# Designing a minibinder against a bacterial ArsR-family regulator

The surface this binder covers is mostly helical and mostly greasy. It runs from the short helices near the target's N-terminus, across a strand phenylalanine, and along a helical stretch near the C-terminus, with charged side chains around the edges. The target is a bacterial DNA-binding transcriptional regulator of the ArsR family, and the binder is a 90-residue helical miniprotein.

Target sequence: MSARPKSNSRPAETSSPQPGPAGVFAALGDETRLRLVAVLCVGGAVSISQLTATTDITRQAVTKHLHVLADAGLVHHVKVGRERLWQFDPQQLDEARRSLDLIAQQWDQALGRLKASLEAEET

Starting binder: SNLSKRQKRILKELLRIFLMFLRKAKREGSAEIATFASVQFLLAIPEFGLPITADQFMSMVRISRKGVEEDLSDQEIIDEVFRENGFDHD

The binder's first helix lies along the target's C-terminal stretch, from I103 to E122. Its second helix reaches target residues including F25, L28, C41, F88 and L93, and its third covers the target from E31 to V39. Every structure here is predicted, and every effect on binding comes from scoring those predicted interfaces, not from measurement. Each step makes one or more swaps in the working design, meaning the best binder so far, and is compared with it. Swaps always refer to binder positions.

Step 1. Q7E, M20S and K24R, all in the first helix, leave predicted binding about where it was. Position 7 has no steady contact with the target as either residue, and M20 only grazes target A110, so serine gives up little. Arginine at 24 keeps the lysine's contact with target I103 and adds a hydrogen bond to Q106, but the set shows no net benefit. The starting sequence remains the working design.

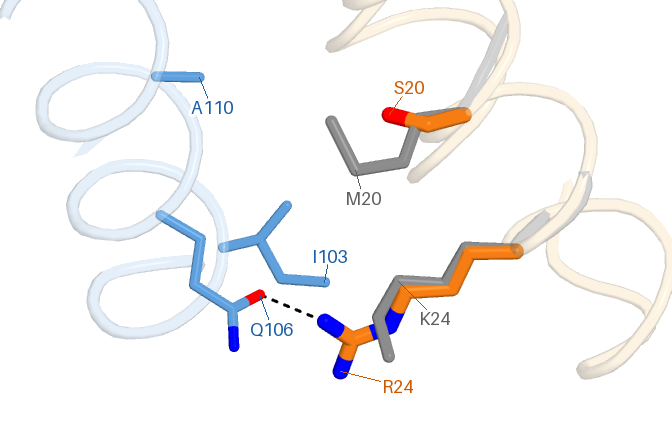
K24R and M20S beside target I103, Q106 and A110, with old side chains in gray, new ones in orange and target residues in blue. The close-ups each come from a single predicted structure, whose polar contacts are dashed; the discussion ignores those that don't recur across predictions.

Step 2. F21L, S38N and Q56E together make a better predicted binder. In the first helix, leucine at 21 holds on to target I103 and W107 while dropping the phenylalanine's contact with Q106. In the second, asparagine at 38 rests against target L34, which serine hardly reached. Position 56, in the third helix, makes no steady contact before or after. Elsewhere, binder R65 gains a salt bridge to target E31, and binder F36 loses contact with target F25 and W107. Closer packing around L34 may help, but no single swap can take the credit. All three enter the working design.

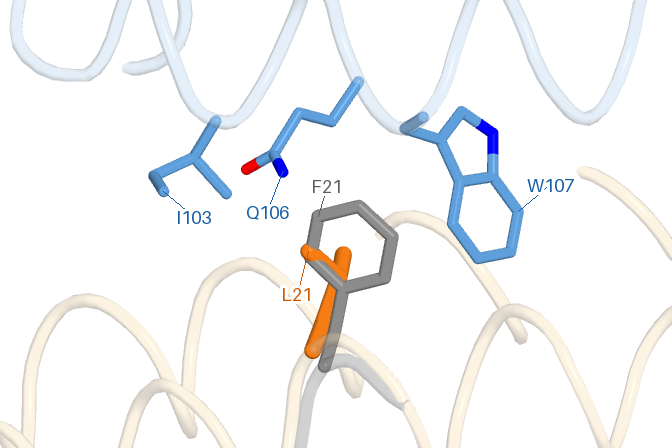
F21L next to target I103, Q106 and W107.

Step 3. R9Y is neither superior nor inferior by the score. The arginine, early in the first helix, forms a salt bridge with target E121. Tyrosine trades that for a hydrogen bond to target S117 and packing against L118. The two ways of holding this edge of the site seem roughly equivalent, and the working design keeps R9.

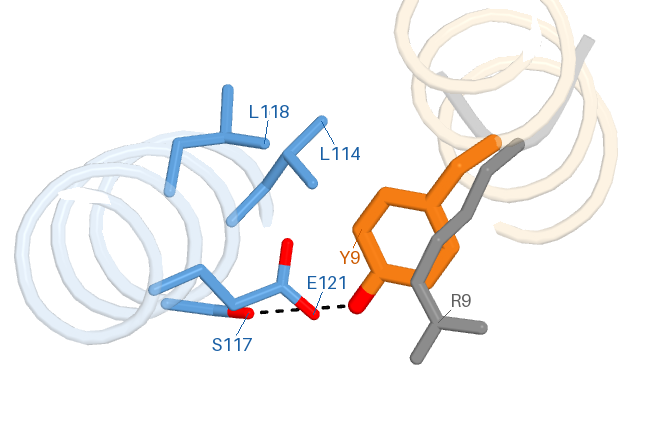
R9Y with target L114, S117, L118 and E121.

Step 4. The combination of M20R, L21F and Q40A is predicted to impair binding. Arginine at 20 replaces a glancing contact with target Q106 and puts a positive charge near target R113, a plausible source of repulsion. Phenylalanine at 21 regains its old contact with Q106, and alanine at 40 still touches W107. Along the second helix, binder F36 picks up W107, L43 moves from target F88 to L93, and P46 loses C41. The charge, the shifted packing or the reversal of F21L could each contribute. None of these swaps is kept.

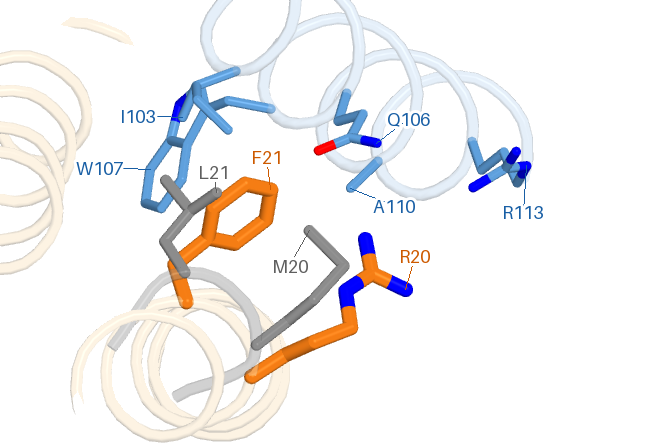
L21F and M20R among target I103, Q106, W107, A110 and R113.

Step 5. With R6F, M20Q and I33V, the design is far inferior by the score, and the prediction no longer places it on the target with any confidence. In the working design, R6 lies against target L118 and forms salt bridges with E121 and E122, which phenylalanine cannot do. I33, in the second helix, contacts target I103, and valine is a carbon shorter. M20 only brushes Q106. Losing the salt bridges is a reasonable suspect, but without a reliable pose the cause stays open. The working design is unchanged.

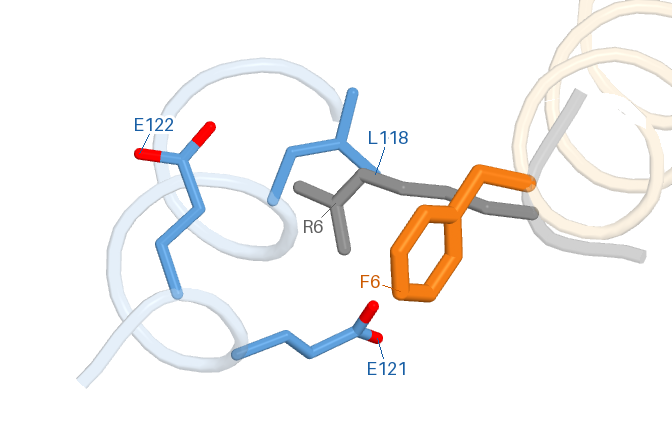
R6F near target L118, E121 and E122, with the variant laid onto the earlier design's pose.

Step 6. V39A on its own gives a poorer predicted binder. Binder V39 sits in the middle of the second helix and touches target L28 and L93. Alanine keeps L93 but no longer reaches L28. Removing two methyl groups probably leaves this hydrophobic spot underfilled, so valine stays.

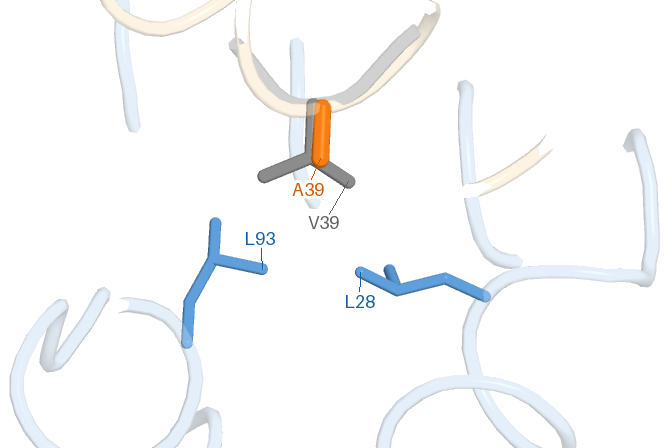
V39A beside target L28 and L93.

Step 7. Pairing L42I with F57H is predicted to impair binding severely. Binder L42, in the second helix, covers target V37, A38 and C41, while F57, in the third, covers L34 and A38. Isoleucine, which branches closer to the backbone, contacts L34 and A38 instead and gives up V37 and C41. The smaller, more polar histidine only skims A38, and binder P46 also loses C41. The pair seems to loosen the nonpolar cover over this target helix, though the blame cannot be divided between them. Both are discarded.

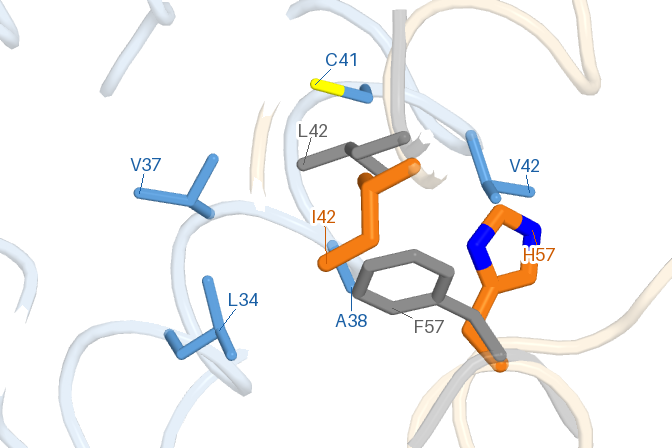
L42I and F57H against target L34, V37, A38, C41 and V42.

Step 8. T35R and Q40N, both in the second helix, yield a design that is inferior by the score. Binder T35 nestles against target F25 and L28, whereas arginine touches F25 and G29 and loses L28. Asparagine at 40 stays on target W107 and adds a hydrogen bond to R97, and binder F36 regains F25. Those gains are not enough. A long, charged side chain may be a poor match for the nonpolar spot the threonine occupies, but it is not tested alone. Neither swap is carried forward.

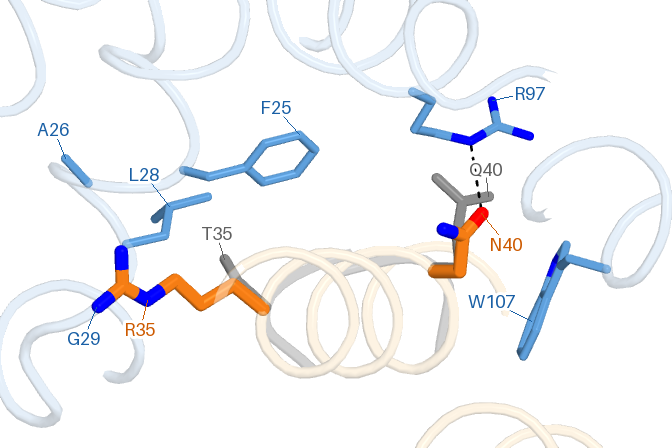
T35R and Q40N with target F25, A26, L28, G29, R97 and W107.

Step 9. Making I17A, E47V and R62F at once has little effect on predicted binding. Alanine at 17, in the first helix, keeps target W107 but loses A110 and L111, while nearby binder L14 gains contact with W107. Valine at 47 gives up the salt bridge to target K115. Phenylalanine at 62 makes no steady contact, which removes both a salt bridge to target E31 and a like-charge encounter with target R35. Some of these changes may offset each other, but the contacts do not fully explain why so much can go at no apparent cost. The working design stays as it is.

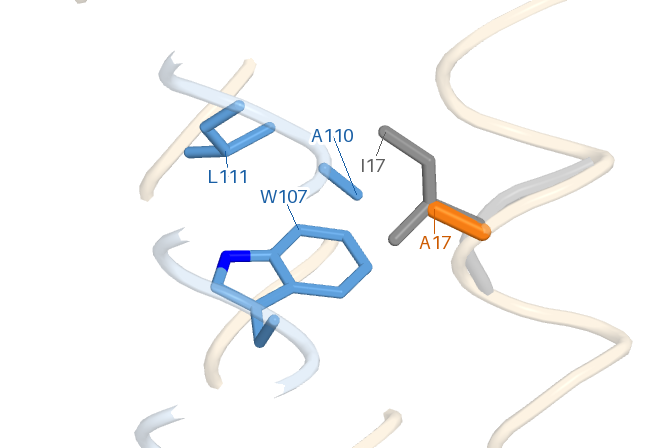
I17A facing target W107, A110 and L111.

Step 10. E47D makes an equally good predicted binder, or close to it. At the end of the second helix, the shorter aspartate still forms the glutamate's salt bridge with target K115. Together with the valine in step 9, this suggests an undemanding position. E47 is retained.

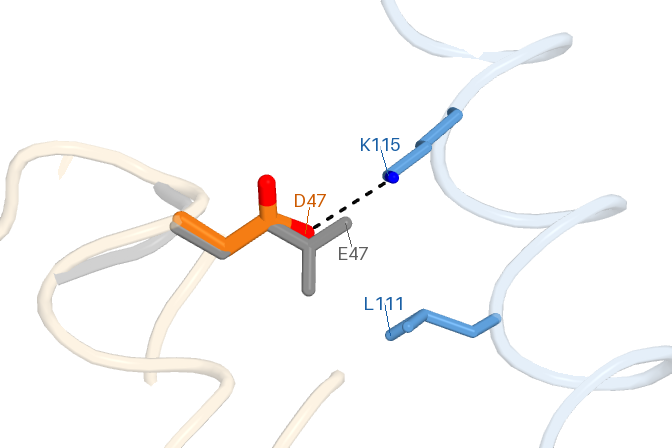
E47D near target L111 and K115.

Step 11. M58F produces a much poorer predicted binder, one for which no trustworthy pose emerges. Binder M58, in the third helix, fits against target E31, L34 and R35. Methionine is unbranched and flexible, so it can follow the surface formed by a leucine and the stems of charged side chains. A broad, rigid ring probably cannot fit the same space. The methionine remains.

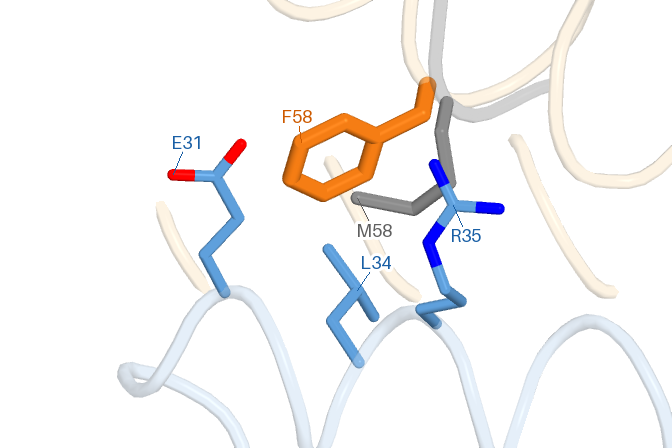
M58F with target E31, L34 and R35.

Step 12. L42K with F57Y is far inferior by the score. Neither new side chain makes steady contact with the target, so the packing these positions supplied on L34, V37, A38 and C41 disappears. The losses spread: binder N38 leaves target L34, L43 leaves F88, and P46 leaves C41. A charge and a hydroxyl group are both likely to be costly to bury against this nonpolar patch. As in step 7, the two positions change together, so their separate roles are unknown. The pair is dropped.

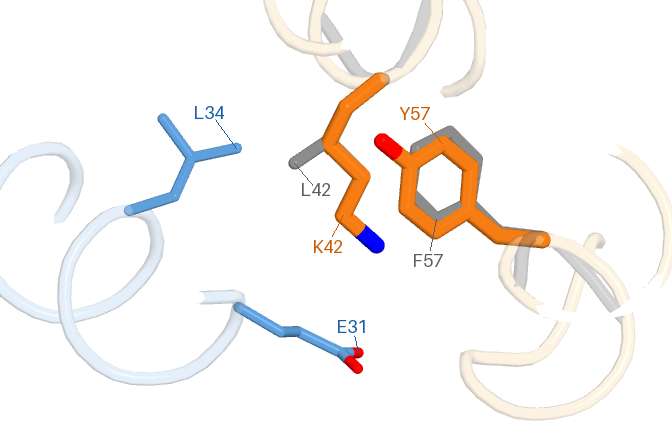
L42K and F57Y with target E31 and L34, with the old binder laid onto the new pose.

Step 13. F18I, L21D and E32D are predicted to leave binding essentially unchanged. Position 18 only grazes target W107 with either side chain. Aspartate at 21 keeps just a faint touch on target I103 and W107, and aspartate at 32 mostly withdraws from F25. Meanwhile, binder F36 gains target F25, L43 gains L93, and V61 gains L34, which may compensate. Position 21 apparently need not be hydrophobic, at least in this combination. The working design takes none of the three.

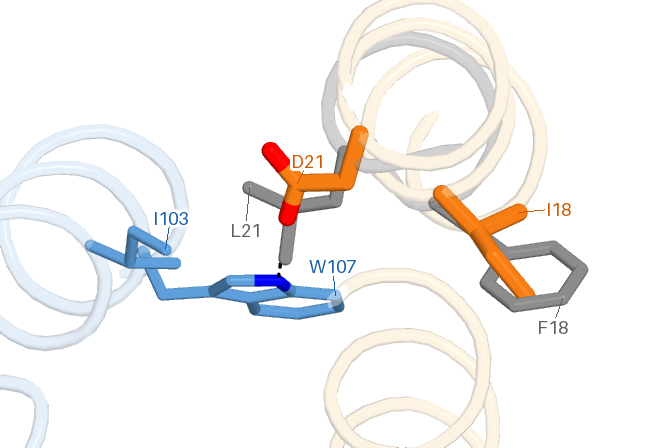
L21D and F18I beside target I103 and W107.

Step 14. F36M and Q75E together are predicted to improve binding. In the second helix, F36 contacts target R97, L100, I103 and A104. Methionine keeps R97 and L100 but exchanges the others for F25 and A96, linking the N-terminal and C-terminal parts of the site. Position 75, in the fourth helix, has no steady target contact either way, and binder R65 loses its salt bridge to target E31. A better fit for the flexible methionine is the likelier explanation, though the added charge at 75 cannot be ruled out. Both swaps join the working design.

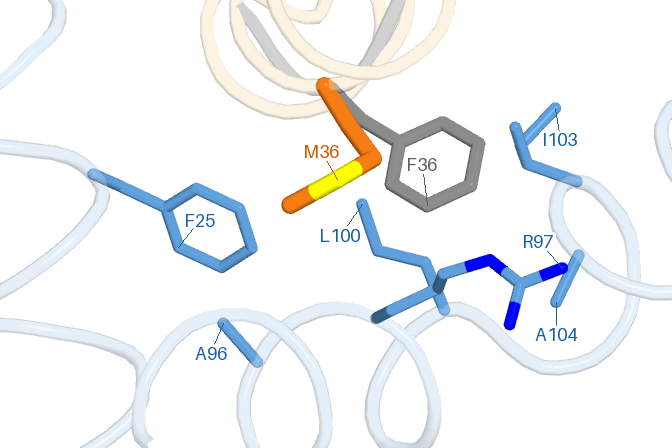
F36M among target F25, A96, R97, L100, I103 and A104.

Step 15. M58Y is predicted to impair binding drastically. The methionine is still packed against target E31, L34 and R35, and with tyrosine in its place the complex cannot be modelled confidently. Two aromatic residues, each tried alone, now give the same result, which points to ring size and rigidity more than to the hydroxyl. M58 stays.

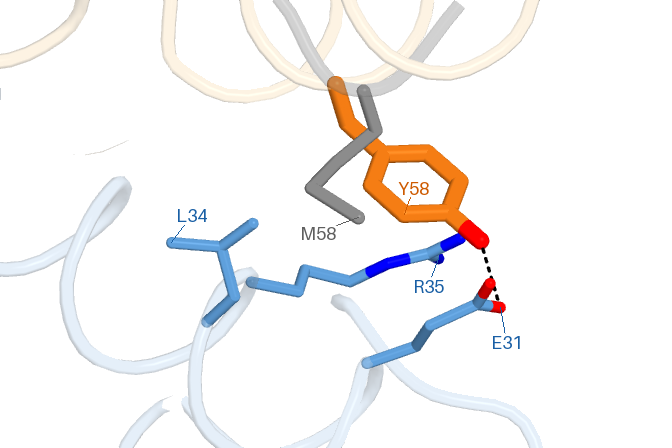
M58Y alongside target E31, L34 and R35.

Step 16. V39M, a single swap, is superior by the score. In the current working design, binder V39 touches only target L93. Methionine extends to L28, V37 and F88 as well, gathering distant parts of the target sequence around one side chain. Binder L43 loses F88 and P46 loses C41, yet the balance is favorable. With alanine poorer than valine and methionine better, the likely reading is that this pocket has room for a longer hydrophobic residue. The swap is kept.

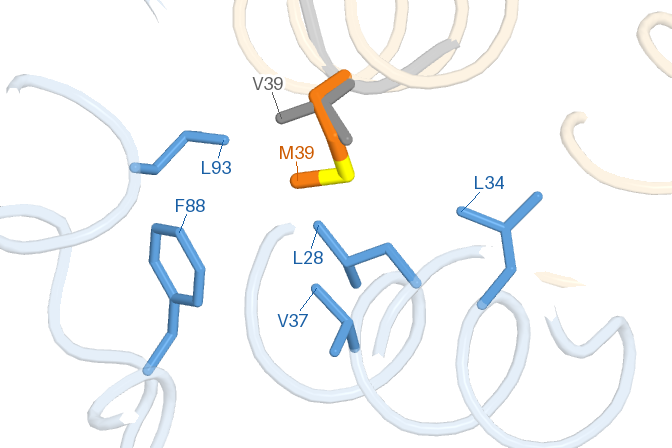
V39M with target L28, L34, V37, F88 and L93.

The design from step 16 is the best of the run. It carries F21L, F36M, S38N, V39M, Q56E and Q75E, has a confidently modelled interface, and is a far better predicted binder than the starting design.

Final binder: SNLSKRQKRILKELLRIFLMLLRKAKREGSAEIATMANMQFLLAIPEFGLPITADEFMSMVRISRKGVEEDLSDEEIIDEVFRENGFDHD

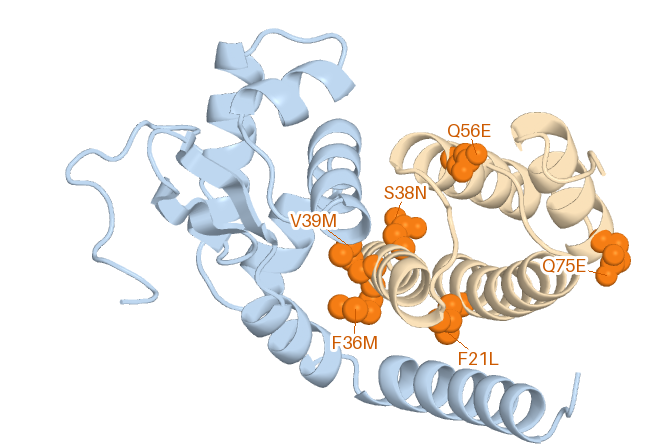
The whole final complex, with the target in pale blue, the binder in pale orange and the side chains that differ from the start as orange spheres.

What the predictions favor against this target is well-fitted nonpolar packing from the binder's second and third helices. The clearest cases come from single swaps. Binder position 39 does best with a long, flexible hydrophobe that reaches target L28, V37, F88 and L93. Position 58 favors methionine over aromatic rings against target E31, L34 and R35. Grouped swaps add less certain support for methionine at 36, for leucine at 42 with phenylalanine at 57 over the target's L34 to C41 patch, and for threonine at 35 with glutamine at 40.

The edges look more forgiving. Positions 9 and 47 accept substitutions with little predicted effect, and added hydrogen bonds bring no evident gain. R6, beside the target's acidic C-terminal end, and I33 are prudent to keep, although neither is tested alone. The predictions argue against shrinking position 39, putting an aromatic ring at 58, or introducing polar groups at 42 and 57 together. More tentatively, they also disfavor arginine at binder position 35, or at position 20 next to target R113.